# A nanobody interface with ribosome-binding factor A

The target was ribosome-binding factor A from Oenococcus oeni, a member of a bacterial protein family that helps the small ribosomal subunit mature.

Target sequence: MPKHAKSARLLRVEGTIQREISEILVKEVSDPRLKDVTITGIDMTPDFSIAYVYWTIYSDLASSGEKADAGLQAAKGLIKRQLARKMTTFKIPDLIFKRDTAIEYGDHIEQLIAKLNHESK

The starting binder was a nanobody (VHH) of 119 residues: QLQLVESGGGLVQAGGSLRLSCTASGRALVIGWFRQGPGKEREFVALIITISGDTYYADSVKGRFTISRDNAKNTLYLQMNSLKSEDTAVYYCAAYAFDRATGIPKSYWGKGTRVTVSS

The site spanned a target helix from Q18 to K27, strands and loops around T38 and Y58, and a largely helical C-terminal stretch from A102 to N117 with its tail to K121. Numbering runs sequentially along each chain and follows no antibody scheme. Nothing was measured in the laboratory: all structures and binding effects were computed. Each design was made from, and compared with, the current lead, initially the starting nanobody.

## The CDR2 and CDR3 loops

The first design carried R100->Y in the binder's CDR3 loop. The starting nanobody could not be placed reliably on the target, so R100 had no assignable partners. The predicted hold was neither tighter nor looser, and the placement remained uncertain with tyrosine.

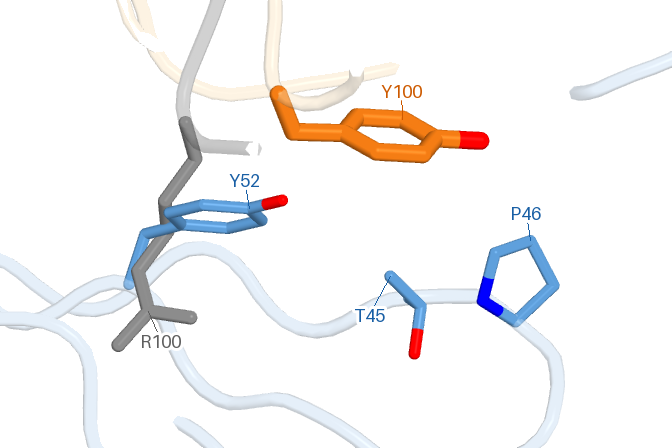
R100->Y near target T45, P46 and Y52, with the earlier binder overlaid on the new pose, the old side chain in gray, the new one in orange and target residues in blue. Dashes in these pictures mark polar contacts in a single prediction; the text goes by what most predictions agree on, which may be fewer bonds.

R100->G removed the same side chain altogether. This binder was predicted to be comparable to the current lead. It also lacked a dependable pose, leaving no contacts to interpret.

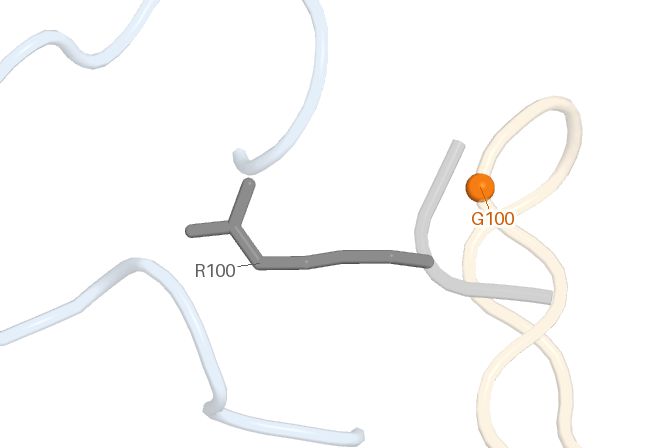
R100->G, with the earlier binder overlaid on the new pose and no target residue near enough to draw.

The next design paired Y56->P, on the flank of CDR2, with A97->W in CDR3. Neither original residue had defined contacts. Were the binder to take on both, no appreciable change in binding would be expected. Neither replacement could be located against the target with confidence.

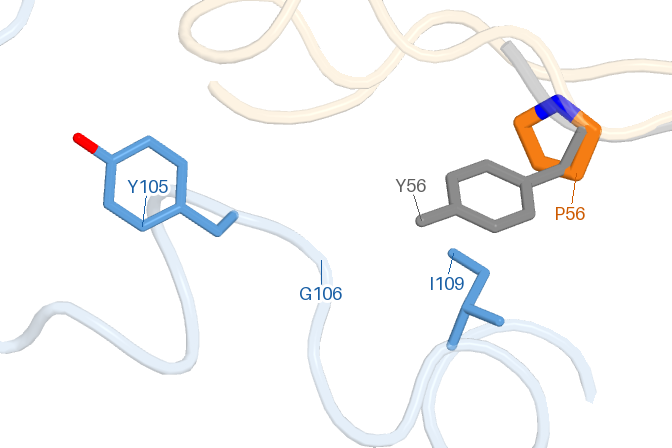
Y56->P with target Y105, G106 and I109.

T102->Q lengthened a polar CDR3 residue whose partners were likewise unknown. For predicted binding, the mutation was neutral. The glutamine made no consistent contact with the target, which may explain the lack of effect.

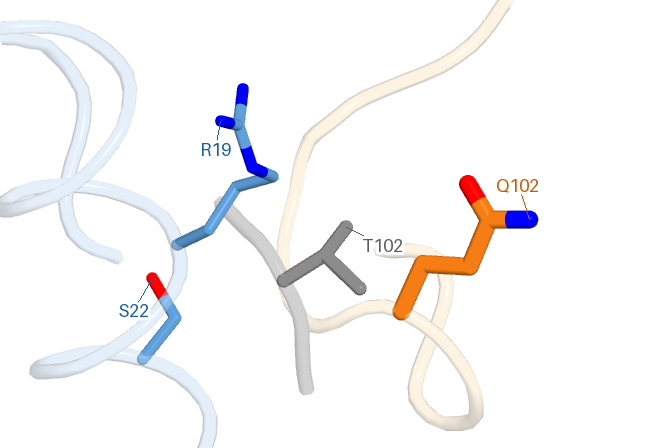
T102->Q with target R19 and S22.

R100->K exchanged the unplaced arginine for another positive residue. The computed verdict was neutral for binding, and the pose stayed unresolved. The starting nanobody was still the current lead.

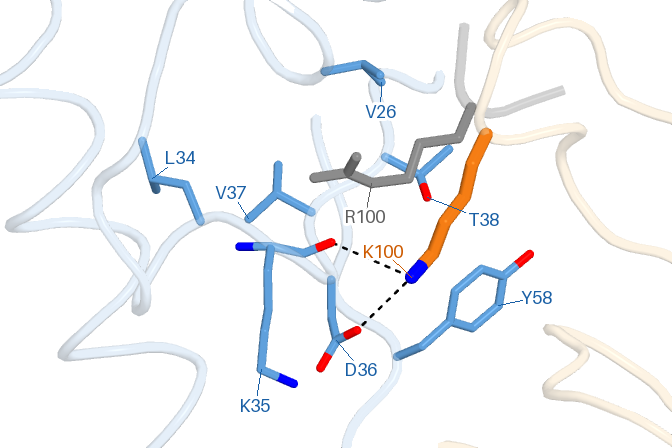
R100->K with target V26, L34 to T38, and Y58.

D54->R reversed a charge in CDR2, while F98->L replaced an aromatic ring in CDR3 with a smaller, branched side chain. Neither old residue had reliable contacts. The predicted hold became tighter, and this design became the current lead. An interface could now be described: binder R54 lay against target Y105, and binder L98 rested on target T38 and Y58, with a hydrogen bond from its backbone to Y58. Contacts on separate patches may have helped fix the orientation, but neither mutation was tested alone.

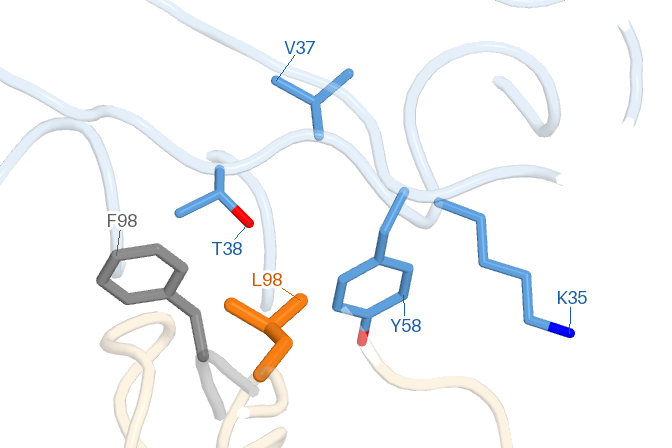
F98->L with target K35, V37, T38 and Y58, the earlier binder overlaid on the new pose.

S107->D added a negative charge near the end of CDR3, where the serine touched target E119. The resulting binder was predicted to be weaker than the current lead. It could no longer be placed with confidence, and repulsion between the aspartate and target E119 was a plausible cause.

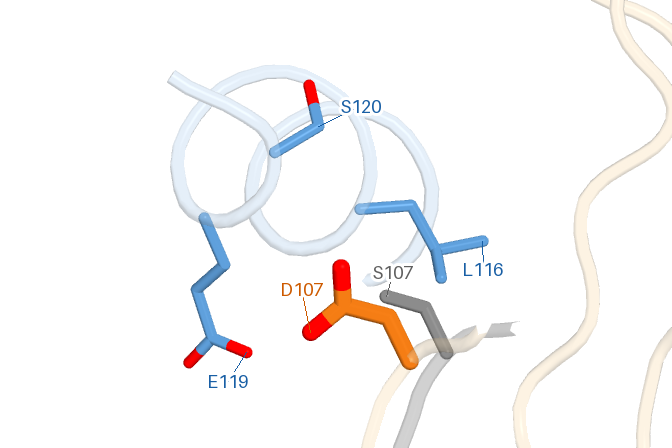
S107->D with target L116, E119 and S120.

S52->R and R54->K were made together in CDR2. Binder S52 had contacted target E104 and hydrogen-bonded to its backbone, while binder R54 had leaned on target Y105. Adopting the pair would be expected to leave binding about the same, and it was not carried forward. The new R52 contacted both target residues and hydrogen-bonded to Y105, which the new K54 only grazed. A gain at one position may have offset a loss at the other.

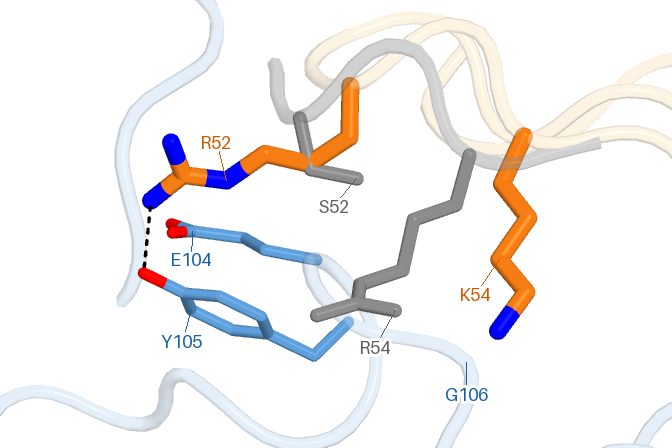
S52->R and R54->K with target E104, Y105 and G106.

## CDR3 beside the target helix at S22

G103->Y introduced a large ring where the binder's glycine had only brushed target S22 and V26. The mutation was predicted to be beneficial for binding and was kept in the current lead. The tyrosine lay across target S22, E23 and V26, and its backbone hydrogen-bonded to S22. Elsewhere, binder W109 gained contact with target N117, while binder I49, Y96 and R100 lost their respective contacts with target I109, L112 and the K35 backbone. Covering helix surface that glycine could not reach probably outweighed those losses.

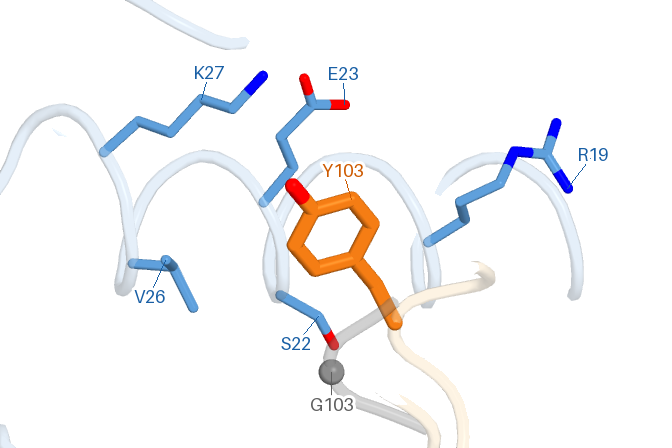
G103->Y with target R19, S22, E23, V26 and K27.

Y103->H put a smaller, more polar ring at that position, facing target S22, E23 and V26. The change was computed to destabilize binding. Histidine preserved the backbone hydrogen bond to target S22 but packed only against V26, while binder R27 gained a hydrogen bond to the backbone of target Y58. The comparison suggested that tyrosine's advantage lay in its broader coverage of the helix.

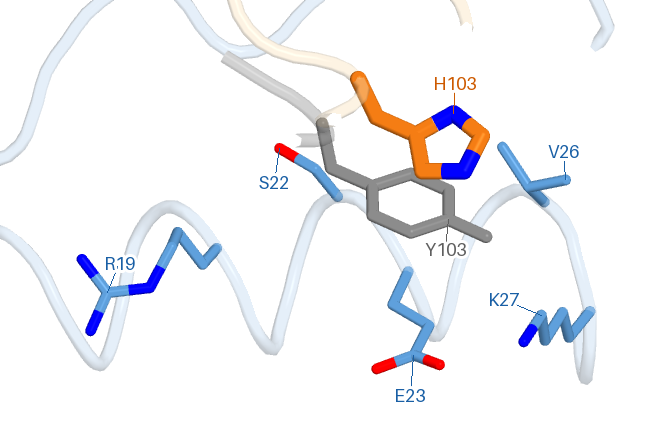
Y103->H with target R19, S22, E23, V26 and K27.

## The target's C-terminal stretch and tail

Y96->R altered a CDR3 tyrosine that sat against target I103, K115 and L116 and hydrogen-bonded to K115. The modelled hold was far looser. Arginine still touched target K115 and L116 and formed a salt bridge with E119, and binder W109 gained a hydrogen bond to the backbone of target L116. However, the arginine lost target I103 and the bond to K115, and brought its positive charge close to that lysine. Repulsion and the loss of aromatic packing likely cost more than the salt bridge returned.

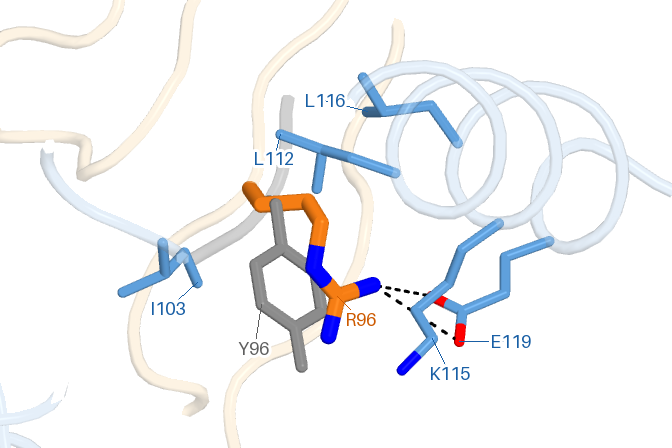
Y96->R with target I103, L112, K115, L116 and E119.

Y56->L replaced a binder tyrosine that hydrogen-bonded to the backbone of target Y105 and covered G106 and I109. This design was a weaker predicted binder than the current lead. Leucine reached only target I109, while binder L47 lost target I113 and binder R54 lost target Y105. Hydrophobicity alone apparently could not replace a flat ring tipped with a hydroxyl group.

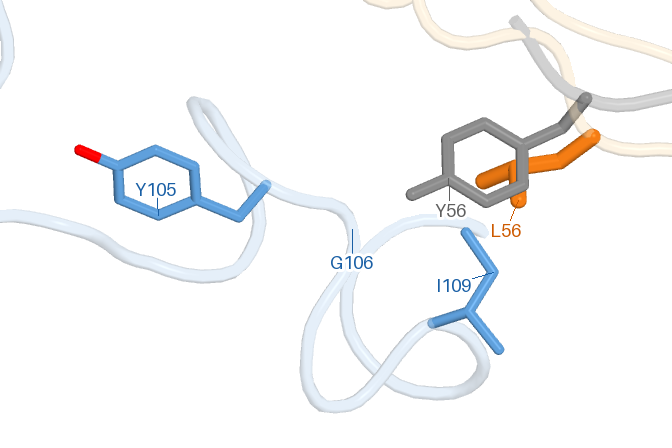
Y56->L with target Y105, G106 and I109.

L47->I, at the base of CDR2, was combined with I51->D within the loop. Binder L47 had touched target I109 and I113, and binder I51 had touched target I57 and E104. Were the binder to take on both, a large loss of binding would be expected. No reliable pose remained. An aspartate near target E104 could have replaced packing with repulsion, although the altered branching at binder position 47 may also have contributed.

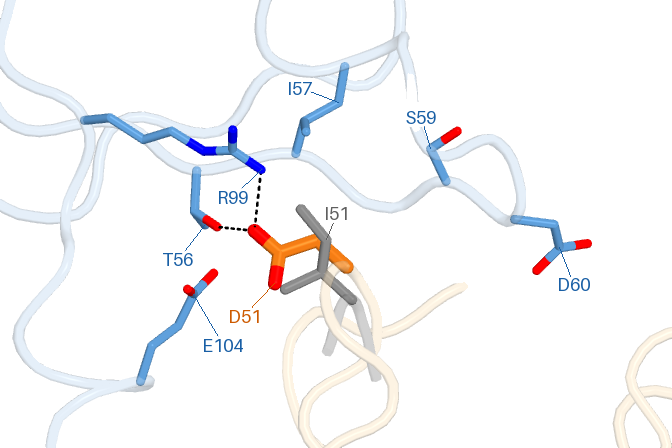
I51->D with target T56, I57, S59, D60, R99 and E104.

S107->G removed the serine side chain. In the current lead, this residue contacted target L116 and E119, hydrogen-bonding to the backbone of L116 and through its own backbone to E119. For binding, the mutation was predicted to be neutral, and serine was retained. Glycine kept the backbone bond to target E119; binder Y96 gained target L112, and binder V30 lost target I103. The main chain seemed to supply much of what this position contributed.

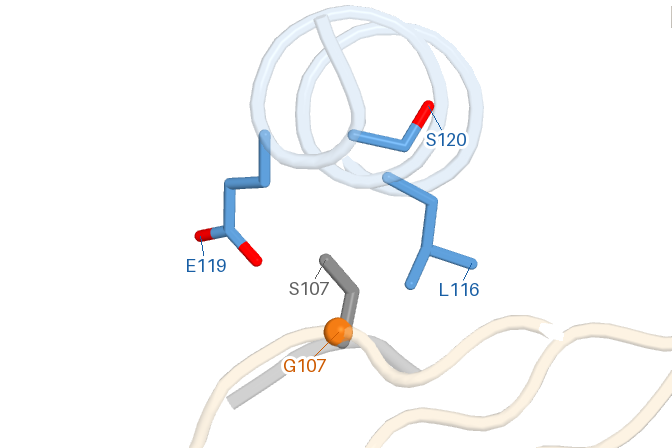
S107->G with target L116, E119 and S120.

S52->E and Y56->Q changed binder residues that hydrogen-bonded to the target backbone at E104 and Y105, respectively. The serine also touched target Y105, and the tyrosine G106 and I109. The predicted verdict was strongly destabilizing, and the binder's placement became uncertain. Added negative charge near target E104 and removal of the ring were both plausible causes, but their effects could not be separated.

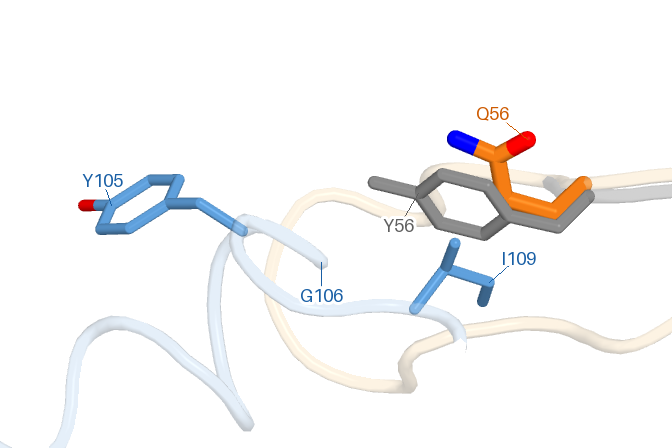
Y56->Q with target Y105, G106 and I109.

S107->R placed a long, positive side chain where serine had engaged target L116 and E119. The computed hold loosened. Despite its complementary charge, arginine formed no salt bridge with target E119, instead contacting L116 and H118 and hydrogen-bonding to the H118 backbone. Binder V30 lost target I103, and binder W109 lost target S120. Together with the aspartate and glycine results, this suggested a preference for a small, uncharged residue beside the tail.

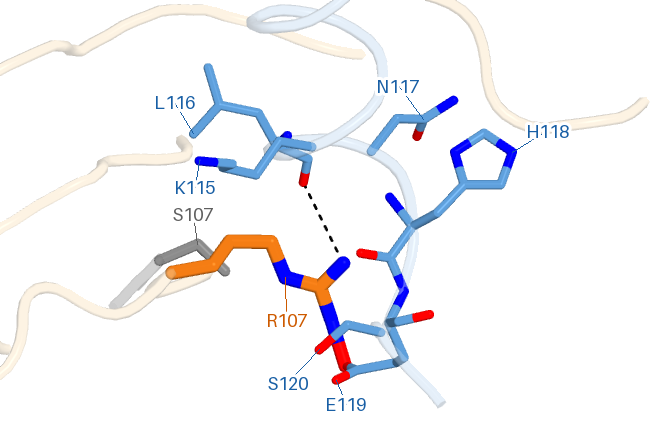
S107->R with target K115 to S120.

## The CDR2 face around target G106

Y56->M substituted a flexible side chain for the ring that covered target G106 and I109 and bonded to the Y105 backbone. The design was predicted to bind more weakly than the current lead. Methionine, like leucine, retained only target I109. Binder I49 and W109 gained contacts with target I109 and L116, respectively, while binder R54, Y96 and S107 lost packing against target Y105, K115 and E119. The result again pointed to the value of tyrosine's shape and hydrogen bond.

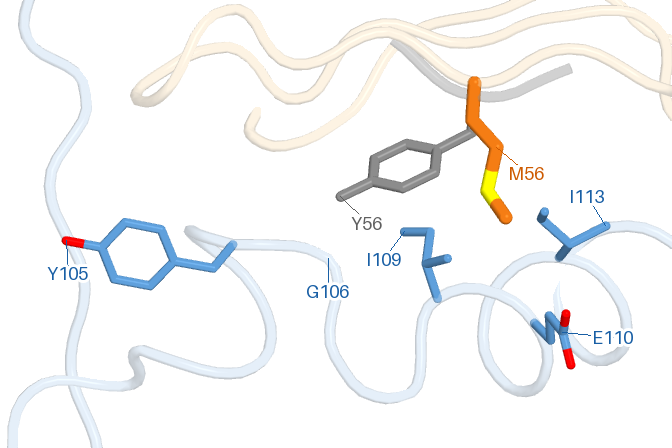
Y56->M with target Y105, G106, I109, E110 and I113.

I49->M exchanged a branched CDR2 residue, which touched only target E104, for a longer, unbranched one. With this mutation, an improvement in binding was expected, and the design became the current lead. Methionine reached target E104, Y105, G106 and L112. Binder L47 switched from target I109 and I113 to L116, and binder I51 gained target T56. The extra reach and flexibility probably allowed a closer fit along this stretch.

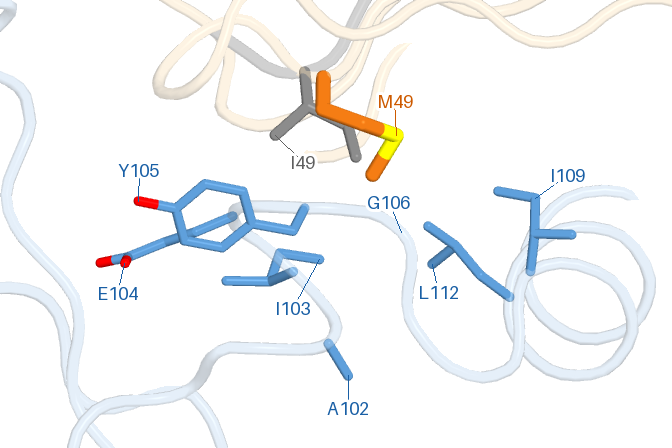
I49->M with target A102 to G106, I109 and L112.

L47->V shortened the binder residue now resting on target L116, while Y56->D replaced the tyrosine engaging target Y105, G106 and I109. The pair was predicted to be highly detrimental to binding. Both new residues touched only target I109. Binder R42 also lost a backbone hydrogen bond to target N117, and binder M49 lost target Y105. Losing the tyrosine probably contributed, as with leucine and methionine, but the valine's share was unknown.

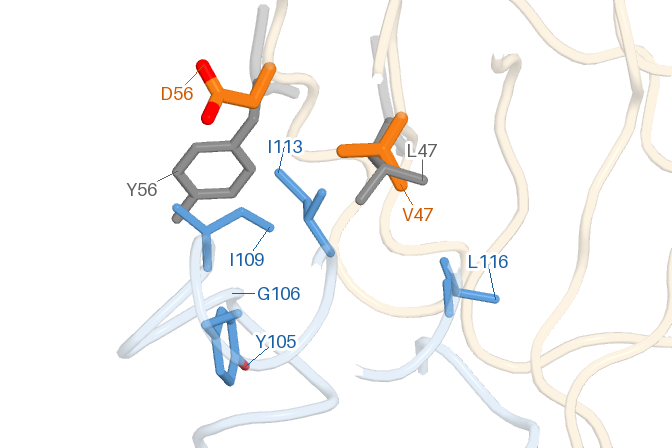
Y56->D and L47->V with target Y105, G106, I109, I113 and L116.

## The whole interface

The best design overall carried I49->M, D54->R, F98->L and G103->Y. It was predicted to bind far better than the starting nanobody, and its interface was modelled with confidence.

Final sequence: QLQLVESGGGLVQAGGSLRLSCTASGRALVIGWFRQGPGKEREFVALIMTISGRTYYADSVKGRFTISRDNAKNTLYLQMNSLKSEDTAVYYCAAYALDRATYIPKSYWGKGTRVTVSS

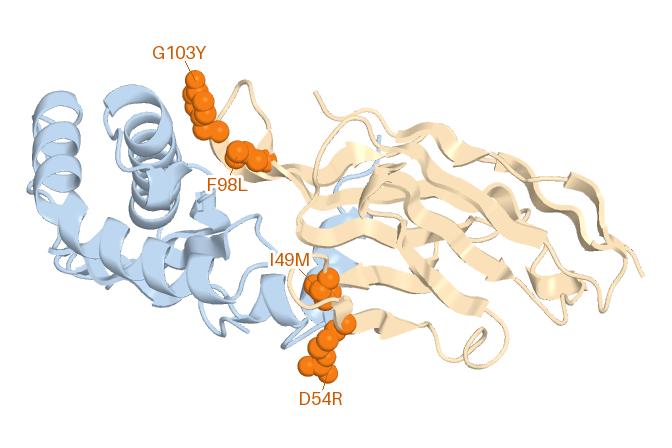
The final complex, with the target in pale blue, the binder in pale orange and side chains that differ from the start as orange spheres.

The predictions favored a binder that covered several target patches at once. On the helix bearing target S22, E23 and V26, they preferred tyrosine at binder position 103 to glycine or histidine. Binder L98 met target T38 and Y58, and binder R54 met target Y105, although these two mutations were supported only as a pair. Binder framework residues F34, R42 and F44 also engaged the region from target I113 to N117, but were never varied.

Along the target's C-terminal stretch, the predictions favored a long, flexible hydrophobic residue at binder position 49, tyrosines able to both pack and hydrogen-bond at 56 and 96, and a small, uncharged residue at 107. They argued against leucine or methionine at binder position 56, arginine at 96 beside target K115, and either aspartate or arginine at 107. Acidic residues at binder positions 51, 52 and 56 also appeared best avoided, with the caution that each was tested only alongside another mutation.